# Tuning a minibinder against a MarR-type protein

The target is an HTH marR-type domain-containing protein from Desulfovibrionaceae.

Target sequence: MDAYIEHGNSAEGELPRLGRCMDRMHSLAAAQIFSHMAGSMRSGDISFSQINVLFWLYGHGPQRIADLAQATRLSHCAMSRLVSRLESDGLASKQENAANRRERLIGLTPGGLDFLRDLQRNTAAAYENVFTGVPPELRGELLAVLERLLPLLPRPEYLVGALNRR

Starting binder: MSKPDEAVEKLVRVLAYYPNYGYAHKIMNRLREVVEESGMTIEEIIEAIKEYAKSNPEKKPFLEAIAVILQEMFPDYAEEFEELLKELE

Co-folded model of the target and the binder:
Amino acid sequence: MDAYIEHGNSAEGELPRLGRCMDRMHSLAAAQIFSHMAGSMRSGDISFSQINVLFWLYGHGPQRIADLAQATRLSHCAMSRLVSRLESDGLASKQENAANRRERLIGLTPGGLDFLRDLQRNTAAAYENVFTGVPPELRGELLAVLERLLPLLPRPEYLVGALNRR
Amino acid sequence: MSKPDEAVEKLVRVLAYYPNYGYAHKIMNRLREVVEESGMTIEEIIEAIKEYAKSNPEKKPFLEAIAVILQEMFPDYAEEFEELLKELE
């Protein structure tokens, strides 16, 4: 941990130092997110493949099982079983295409969308936990800078606006 | 740093750089690429994770997540990953 920061020399410019600081903070939040996820997956509540499919459906809308299988590099049989599990848990459902009744599509339910919102909320909560022990005045200074900085940066298309309420 | 340590570092970096569940697709693809590029067998990767965890206990949350995801991706090795997960506790 200290090696990341302490290996910089005093003549090093701001960008490399900023990069190492952000990498450390990023890693702390990620560790909490994936520790929680690993626990949930070991208990059998959800699999990483199921999370992958749910986010794919969110980003691409209703899909045929064959298309989901191709996108995730799973067999059609494995995808059928995964989808059946998602349906059983109320996270996804078969949806009829009124224009083509032979075409069965899999899409998110309101429960599936709520599940994804909860996962996104856990991501924000992990960053909150990183800052819990930081003095409030210092957190406030950082927040003020971030609120000025973030509008100057590109917005990730597939994450922030869709699941985080503005 | 040894070749096995480098492979595990890359696996950890995948999760560290994609800290959101919305990246699940990229995470799975990138983990598969790291495994393939390493030239290591799955048994060798499991052993490398064990040894890496001894020297890098602060990385255990990433290593547990990696093990669970790889267990799903390589189900023929499910029992071996389960033993790894017990050791990471």
């Amino acid at each position: 941990m200290d090696a990341y920061i302490e290996h910089g020399n005093s003549a090093e410019g701001e960008l490399p130092r900023l990069g190492r600081c952000m990498d450390r903070m990023h890693s702390l939040a990620a560790a909490q997110i994936f520790s929680h996820m690993a626990g949930s997956m070991r208990s059998g509540d959800i699999s990483f493949s199921q999370i992958n499919v749910l986010f794919w459906l969110y980003g691409h809308g209703p899909q045929r099982i064959a298309d989901l299988a191709q996108a995730t590099r799973l067999s059609h049989c494995a995808m059928s079983r995964l989808v059946s599990r998602l349906e059983s848990d109320g996270l996804a459902s078969k949806q009829e295409n009124a224009a083509n009744r032979r075409e069965r599509l899999i899409g998110l339910t309101p429960g599936g969308l709520d599940f994804l919102r909860d996962l996104q909320r856990n991501t924000a909560a992990a960053y909150e936990n990183v800052f819990t022990g930081v003095p409030p005045e210092l957190r406030g200074e950082l927040l003020a800078v971030l609120e000025r900085l973030l509008p100057l940066l590109p917005r990730p298309e597939y994450l922030v606006g869709a699941l985080n309420r503005r | 740093m040894s070749k096995p340590d480098e492979a595990v570092e890359k696996l950890v970096r995948v999760l560290a750089y994609y800290p959101n569940y919305g990246y699940a697709h990229k995470i799975m693809n990138r983990l598969r690429e790291v495994v393939e590029e390493s030239g290591m067998t799955i048994e060798e990767i499991i052993e490398a994770i064990k040894e890496y965890a001894k020297s890098n206990p602060e990385k255990k949350p990433f290593l547990e997540a990696i093990a669970v995801i790889l267990q799903e991706m390589f189900p023929d090795y499910a029992e071996e990953f389960e033993e790894l997960l017990k050791e990471l506790e």

Every structure and binding outcome here comes from prediction, not measurement.

## Step 1: P19A and Y21P

Does predicted binding drop when the binder takes on P19A and Y21P? No, it climbs, and this variant becomes the reference, the design to beat.

Both edits sit in the loop after the binder's first helix. Ala19 trades proline's contact with target His26 for Ala30 and Phe34. Pro21 gives up tyrosine's contacts with target Ile33 and Ile51, including a hydrogen bond, but keeps Met37, Phe55 and Leu119. Compact nonpolar residues may settle better on this greasy surface, though neither edit can be credited alone.

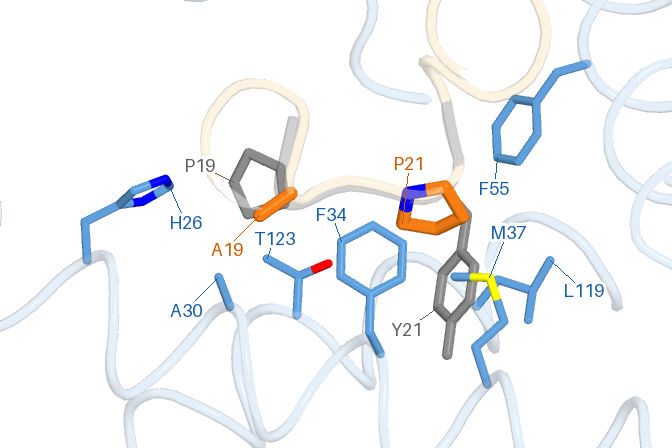
P19A and Y21P near target His26, Ala30, Phe34, Met37, Phe55 and Leu119, with old side chains gray, new ones orange and target residues blue. Here and below, any dashes link polar atoms that lie close in one sampled model; the discussion ignores those that don't recur across predictions.

## Step 2: A16L and I27L

Do A16L and I27L enhance predicted affinity over the reference? No, it is diminished.

In the first helix, Leu16 simply keeps alanine's backbone hydrogen bond to target His26. In the second, Ile27 touches target Phe34 and Phe48, whereas Leu27 reaches only Phe48. Isoleucine's branching may be what lets it span both rings.

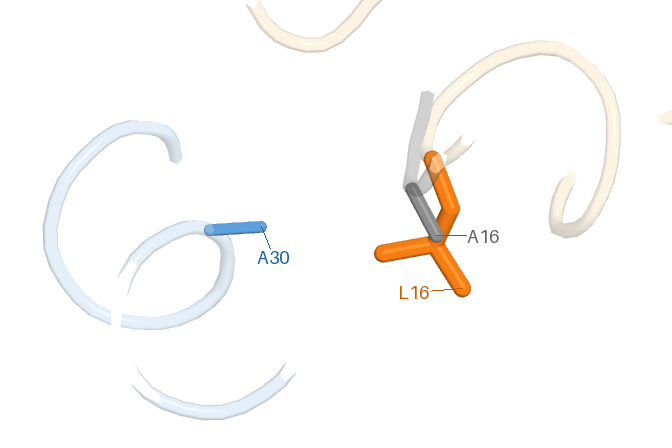
A16L beside target Ala30.

## Step 3: L15V and N29G

Do L15V and N29G leave predicted binding unchanged? No, it goes down.

Val15 still meets target Phe34, but with a shorter side chain. Gly29 loses asparagine's faint contact with target Arg73. The contacts change little, so thinner packing or glycine loosening the second helix are only possible explanations.

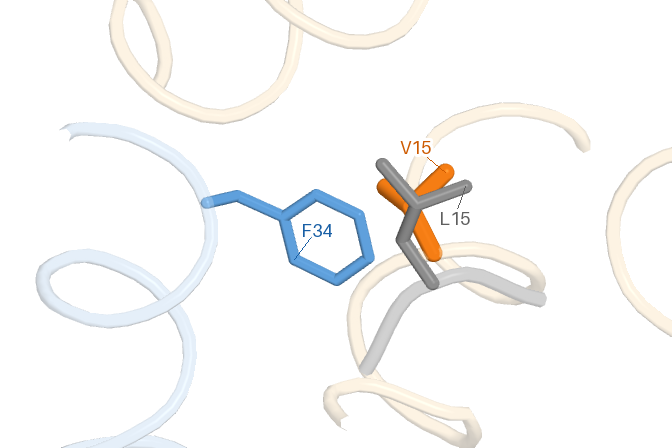
L15V beside target Phe34.

## Step 4: L15G and N20T

How would L15G and N20T change the interaction? They are predicted to weaken it greatly.

Where leucine rests against target Phe34, Gly15 only grazes it and Ala30. In the loop, Thr20 keeps asparagine's contact with target Tyr158. Together with step 3, this suggests that position 15 needs nonpolar bulk to cover the ring.

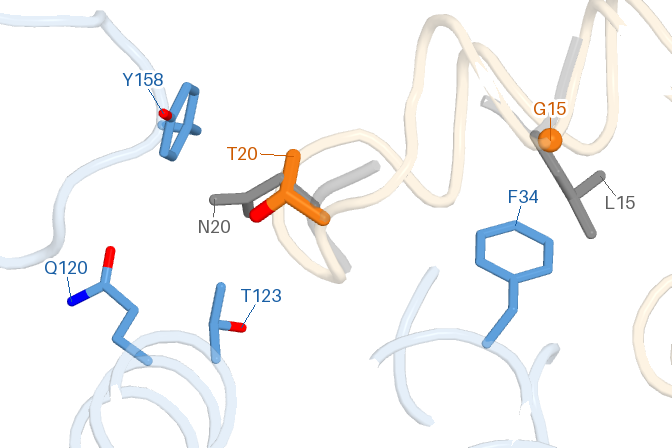
L15G and N20T with target Phe34, Gln120, Thr123 and Tyr158.

## Step 5: P21I and A24G

With P21I and A24G, does the binder become less sticky toward the target? Yes, it is predicted to be far less sticky.

Ile21 keeps target Met37 and Phe55 and swaps Leu119 for Ile51. In the second helix, Ala24 nestles against target Phe48, Ile51 and Asn52, while Gly24 only brushes Phe48 and Asn52. Removing that methyl group probably leaves a gap, although losing Pro21 may matter too.

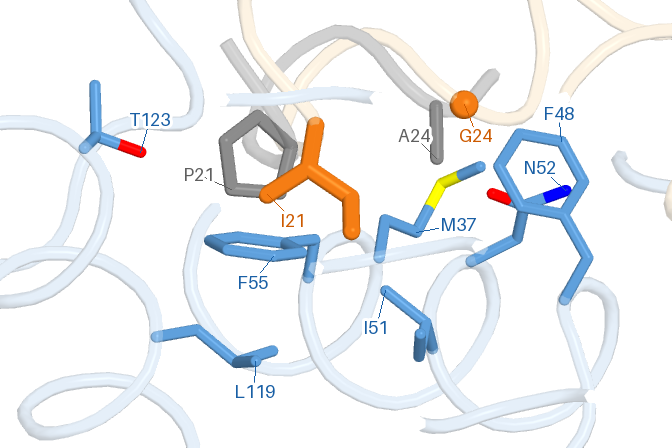
P21I and A24G among target Met37, Phe48, Ile51, Asn52, Phe55 and Leu119.

## Step 6: A24I and E72A

Now judge the variant with A24I and E72A: does predicted binding drop? Yes, steeply, and the complex can no longer be modelled with confidence.

There are therefore no reliable new contacts to read. Isoleucine may be too large for the niche that Ala24 fills. Alanine at 72, in the fourth helix, cannot make glutamate's hydrogen bonds to the backbone of target Phe48 and Ser49 or to the Ser49 side chain. Either change could be responsible.

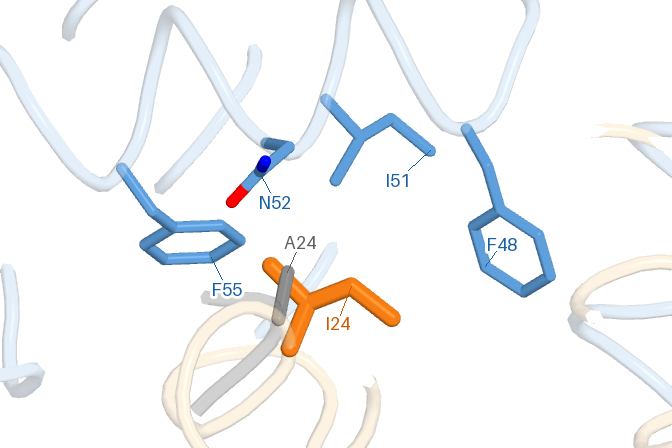
A24I with target Phe48, Ile51, Asn52 and Phe55.

## Step 7: F62Y and I69Q

Does the variant with F62Y and I69Q show higher affinity than the reference? No, its predicted affinity is much lower.

Both edits add polarity to the fourth helix. Tyr62 hydrogen-bonds to the backbone of target Ala31 and keeps Phe34, but loses Ala30. Gln69 stays against target Phe48 and bonds to its backbone. Meanwhile, binder His25 loses target Asn52 and Trp56. The new bonds may not repay the cost of stripping water from polar groups on a nonpolar surface.

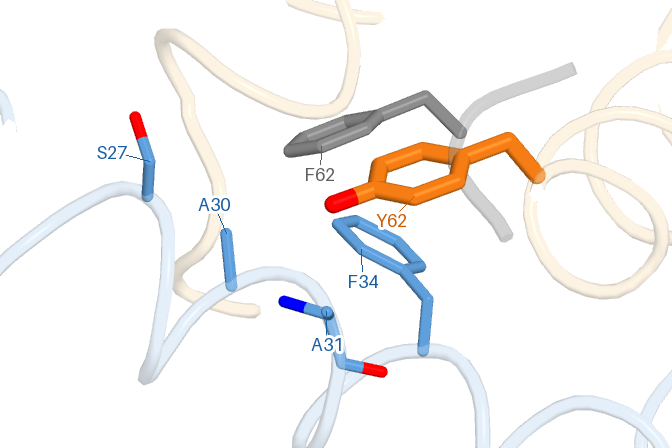
F62Y with target Ser27, Ala30, Ala31 and Phe34.

## Step 8: N20P and I69R

Does binding stay the same with N20P and I69R? No, it is predicted to fall sharply, and no trustworthy bound arrangement emerges.

In the reference, Asn20 touches target Tyr158 and Ile69 leans on target Phe48. Arginine would bring a long, charged side chain into that hydrophobic contact, while a second proline beside Pro21 could strain the loop. Both explanations remain guesses.

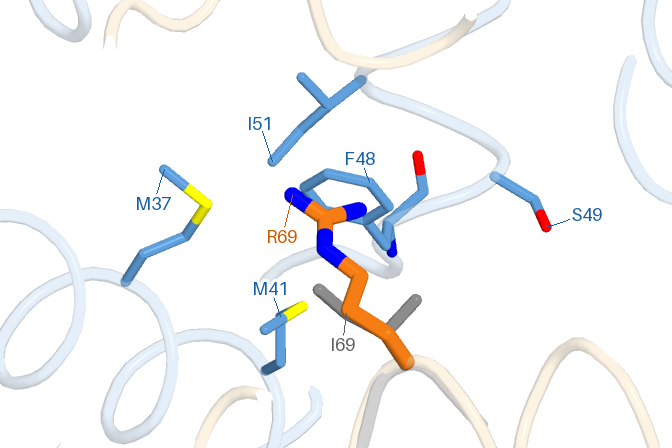
I69R, laid onto the reference's pose, with target Met37, Met41, Phe48, Ser49 and Ile51.

## Step 9: P21W and Y23F

What would P21W and Y23F do to the interaction? They would weaken it severely, according to the prediction.

Trp21 keeps all of proline's target partners and adds Ile51, while Phe23 touches target Tyr158 just as tyrosine does. These contacts do not explain the loss. Tyrosine, isoleucine and tryptophan at 21 all appear in designs that trail the reference, so proline's hold on the loop's shape may matter more than reach.

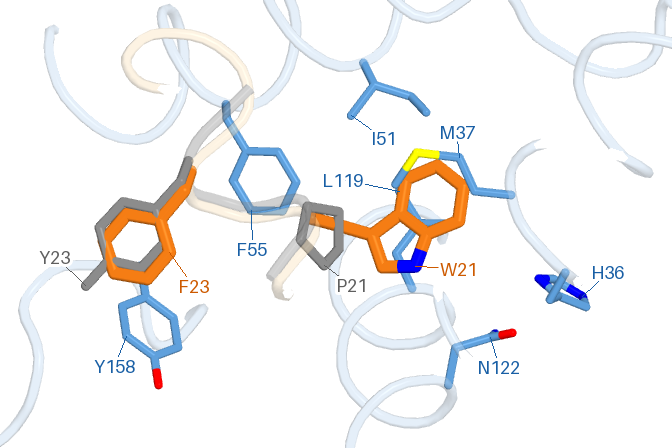
P21W and Y23F with target Met37, Ile51, Phe55, Leu119 and Tyr158.

## Step 10: A16I and K86N

Do A16I and K86N make the binder less sticky? No, it is predicted to become stickier, and both edits enter the reference.

Ile16 retains the backbone hydrogen bond to target His26. In the fifth helix, Lys86 hardly reaches target Arg42, whereas Asn86 hydrogen-bonds to it. Replacing a positive charge near arginine with a neutral acceptor plausibly helps, though Ile16 may contribute. The gain comes even as binder Asn20 lets go of target Tyr158, and binder Glu64 of target Ala38 and Arg42.

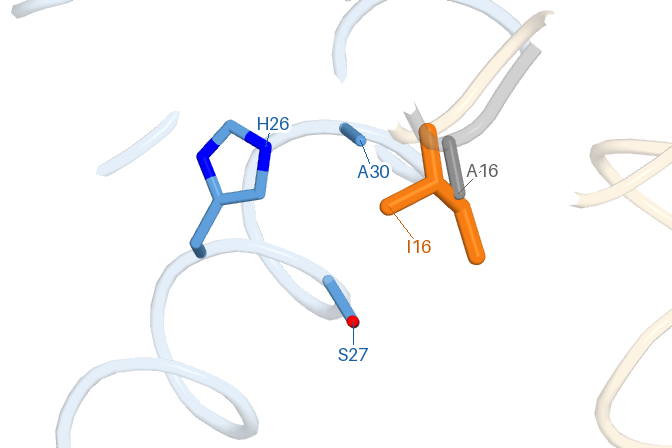
A16I with target His26, Ser27 and Ala30.

## Step 11: A19G and G22A

Consider A19G together with G22A: does predicted binding drop? No, it holds about steady, and the reference stays as it is.

Gly19 exchanges alanine's packing on target Ala30 for glancing contacts. Ala22 rests against target Phe55 and Tyr158, where glycine only skims Phe55 and Gln120. The loop loses one methyl group and gains another, and the effects may cancel.

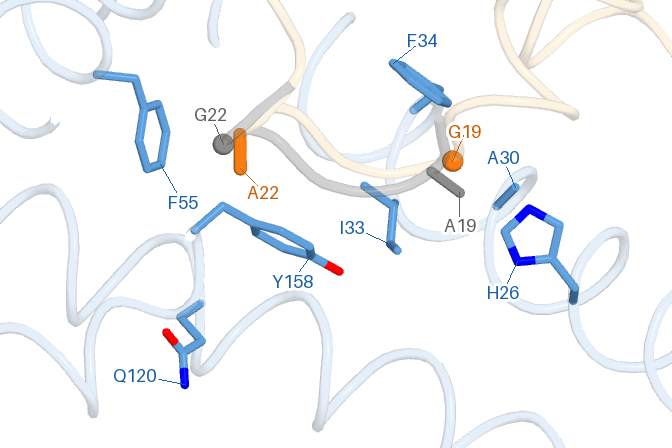
A19G and G22A with target His26, Ala30, Ile33, Phe34, Phe55 and Tyr158.

## Step 12: H25R and I69A

Is predicted affinity enhanced by H25R and I69A? No, it is greatly diminished.

Arg25 keeps target Trp56 and bonds to the backbone of Ala71, but it touches Asn52 without the backbone hydrogen bond that His25 makes. Ala69 still meets target Phe48, with much less surface to offer. Binder Ala24 also loses target Phe48, and binder Met28 loses target Asn52, suggesting a poorer seat for the second helix.

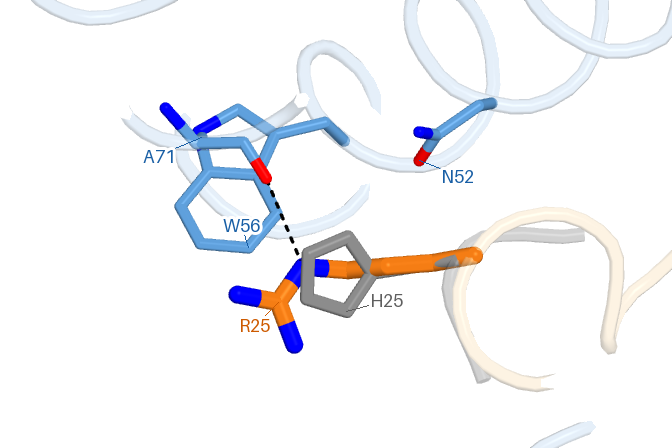
H25R with target Asn52, Trp56 and Ala71.

## Step 13: A65V and E89H

Do A65V and E89H leave binding where it is? No, the prediction has it going down.

Val65, in the fourth helix, adds target Ala38 and Met41 to alanine's contact with Phe34. At the binder's end, His89 loses glutamate's salt bridge to target Arg42, and binder Glu82, Leu85 and Asn86 lose that arginine too. Removing the charge may undo this cluster, or the bulkier valine may push it away.

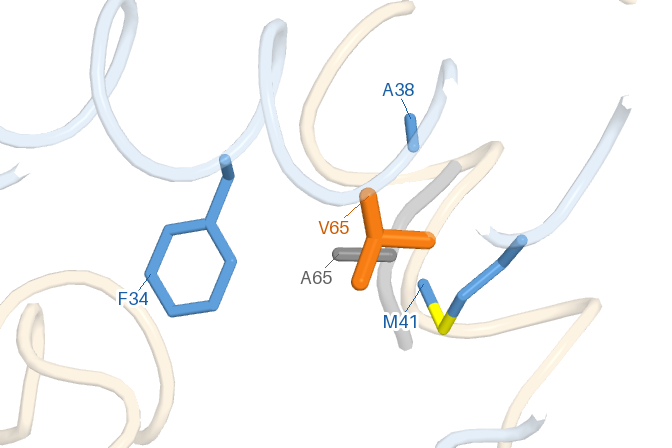
A65V with target Phe34, Ala38 and Met41.

## Step 14: A19E and Y23M

How would A19E and Y23M affect the interaction? They are expected to weaken it a great deal.

Glu19 leaves target Ala30 for His26, and binder Ala24 loses target Ile51. A carboxylate may be unwelcome beside this mostly nonpolar patch. Neither tyrosine nor methionine at 23 holds a steady target contact here, so any effect of that edit may act through the loop's shape.

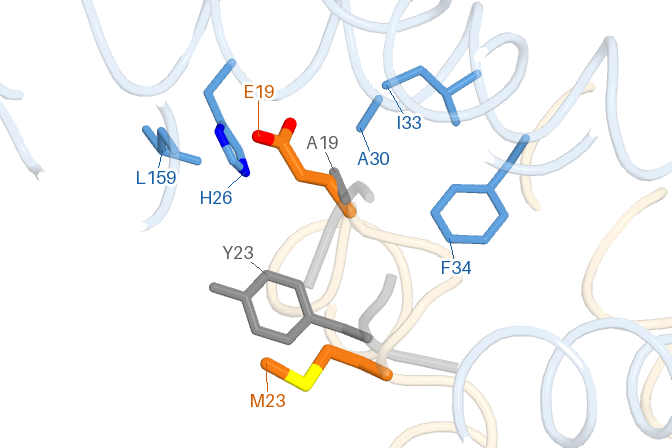
A19E and Y23M with target His26, Ala30, Ile33, Phe34 and Leu159.

## Step 15: V68L and L85F

With V68L and L85F, does the binder lose stickiness? No, it is predicted to grip more tightly, and both edits are kept.

Leu68, in the fourth helix, adds target Ala38 to valine's contacts with Met41 and Arg42. Phe85, in the fifth, lies against target Arg42 as leucine does. Leucine's extra reach may fill space, and an aromatic ring can pair well with arginine's positive charge, but the two contributions cannot be separated.

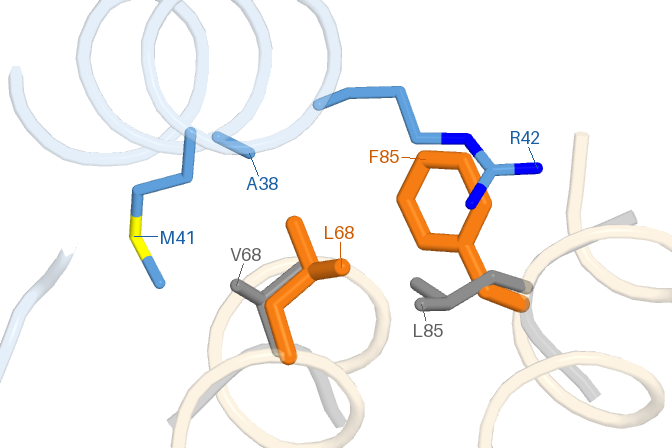
V68L and L85F with target Ala38, Met41 and Arg42.

## What this target wants

The best design carries A16I, P19A, Y21P, V68L, L85F and K86N. It is predicted to bind far better than the start, with a confidently modelled interface.

Final binder: MSKPDEAVEKLVRVLIYYANPGYAHKIMNRLREVVEESGMTIEEIIEAIKEYAKSNPEKKPFLEAIALILQEMFPDYAEEFEELFNELE

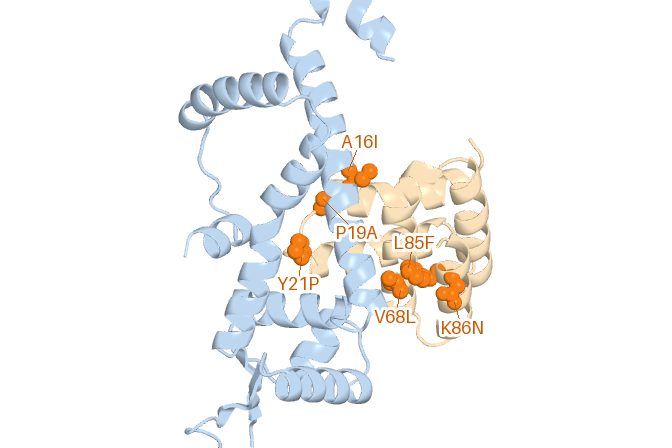
The whole final complex, with the target pale blue, the binder pale orange and side chains that differ from the start as orange spheres.

Because the edits come in pairs, preferences at single positions are inferences. The predictions favor close nonpolar packing around target Phe34 and Phe48. Binder Leu15, Phe62 and Ala65 cover the first ring, Ala24, Met28 and Ile69 meet the second, and Ile27 spans both. They also favor a compact loop, with binder Ala19 on target Ala30 and binder Pro21 on target Met37 and Leu119.

Polar anchors accompany this core: binder Glu72 bonds to target Phe48 and Ser49, while the backbones of binder Ile16 and His25 bond to target His26 and Asn52. Around target Arg42, the predictions favor acidic or neutral acceptors, such as binder Glu82 and Asn86, alongside the larger hydrophobes Leu68 and Phe85.

They argue against shrinking binder positions 15 or 69, resizing Ala24, replacing Pro21 or Tyr23, removing the glutamates at 72 or 89, and placing polar or charged groups at 19, 62 or 69. An extra contact or hydrogen bond is no guarantee of better predicted binding.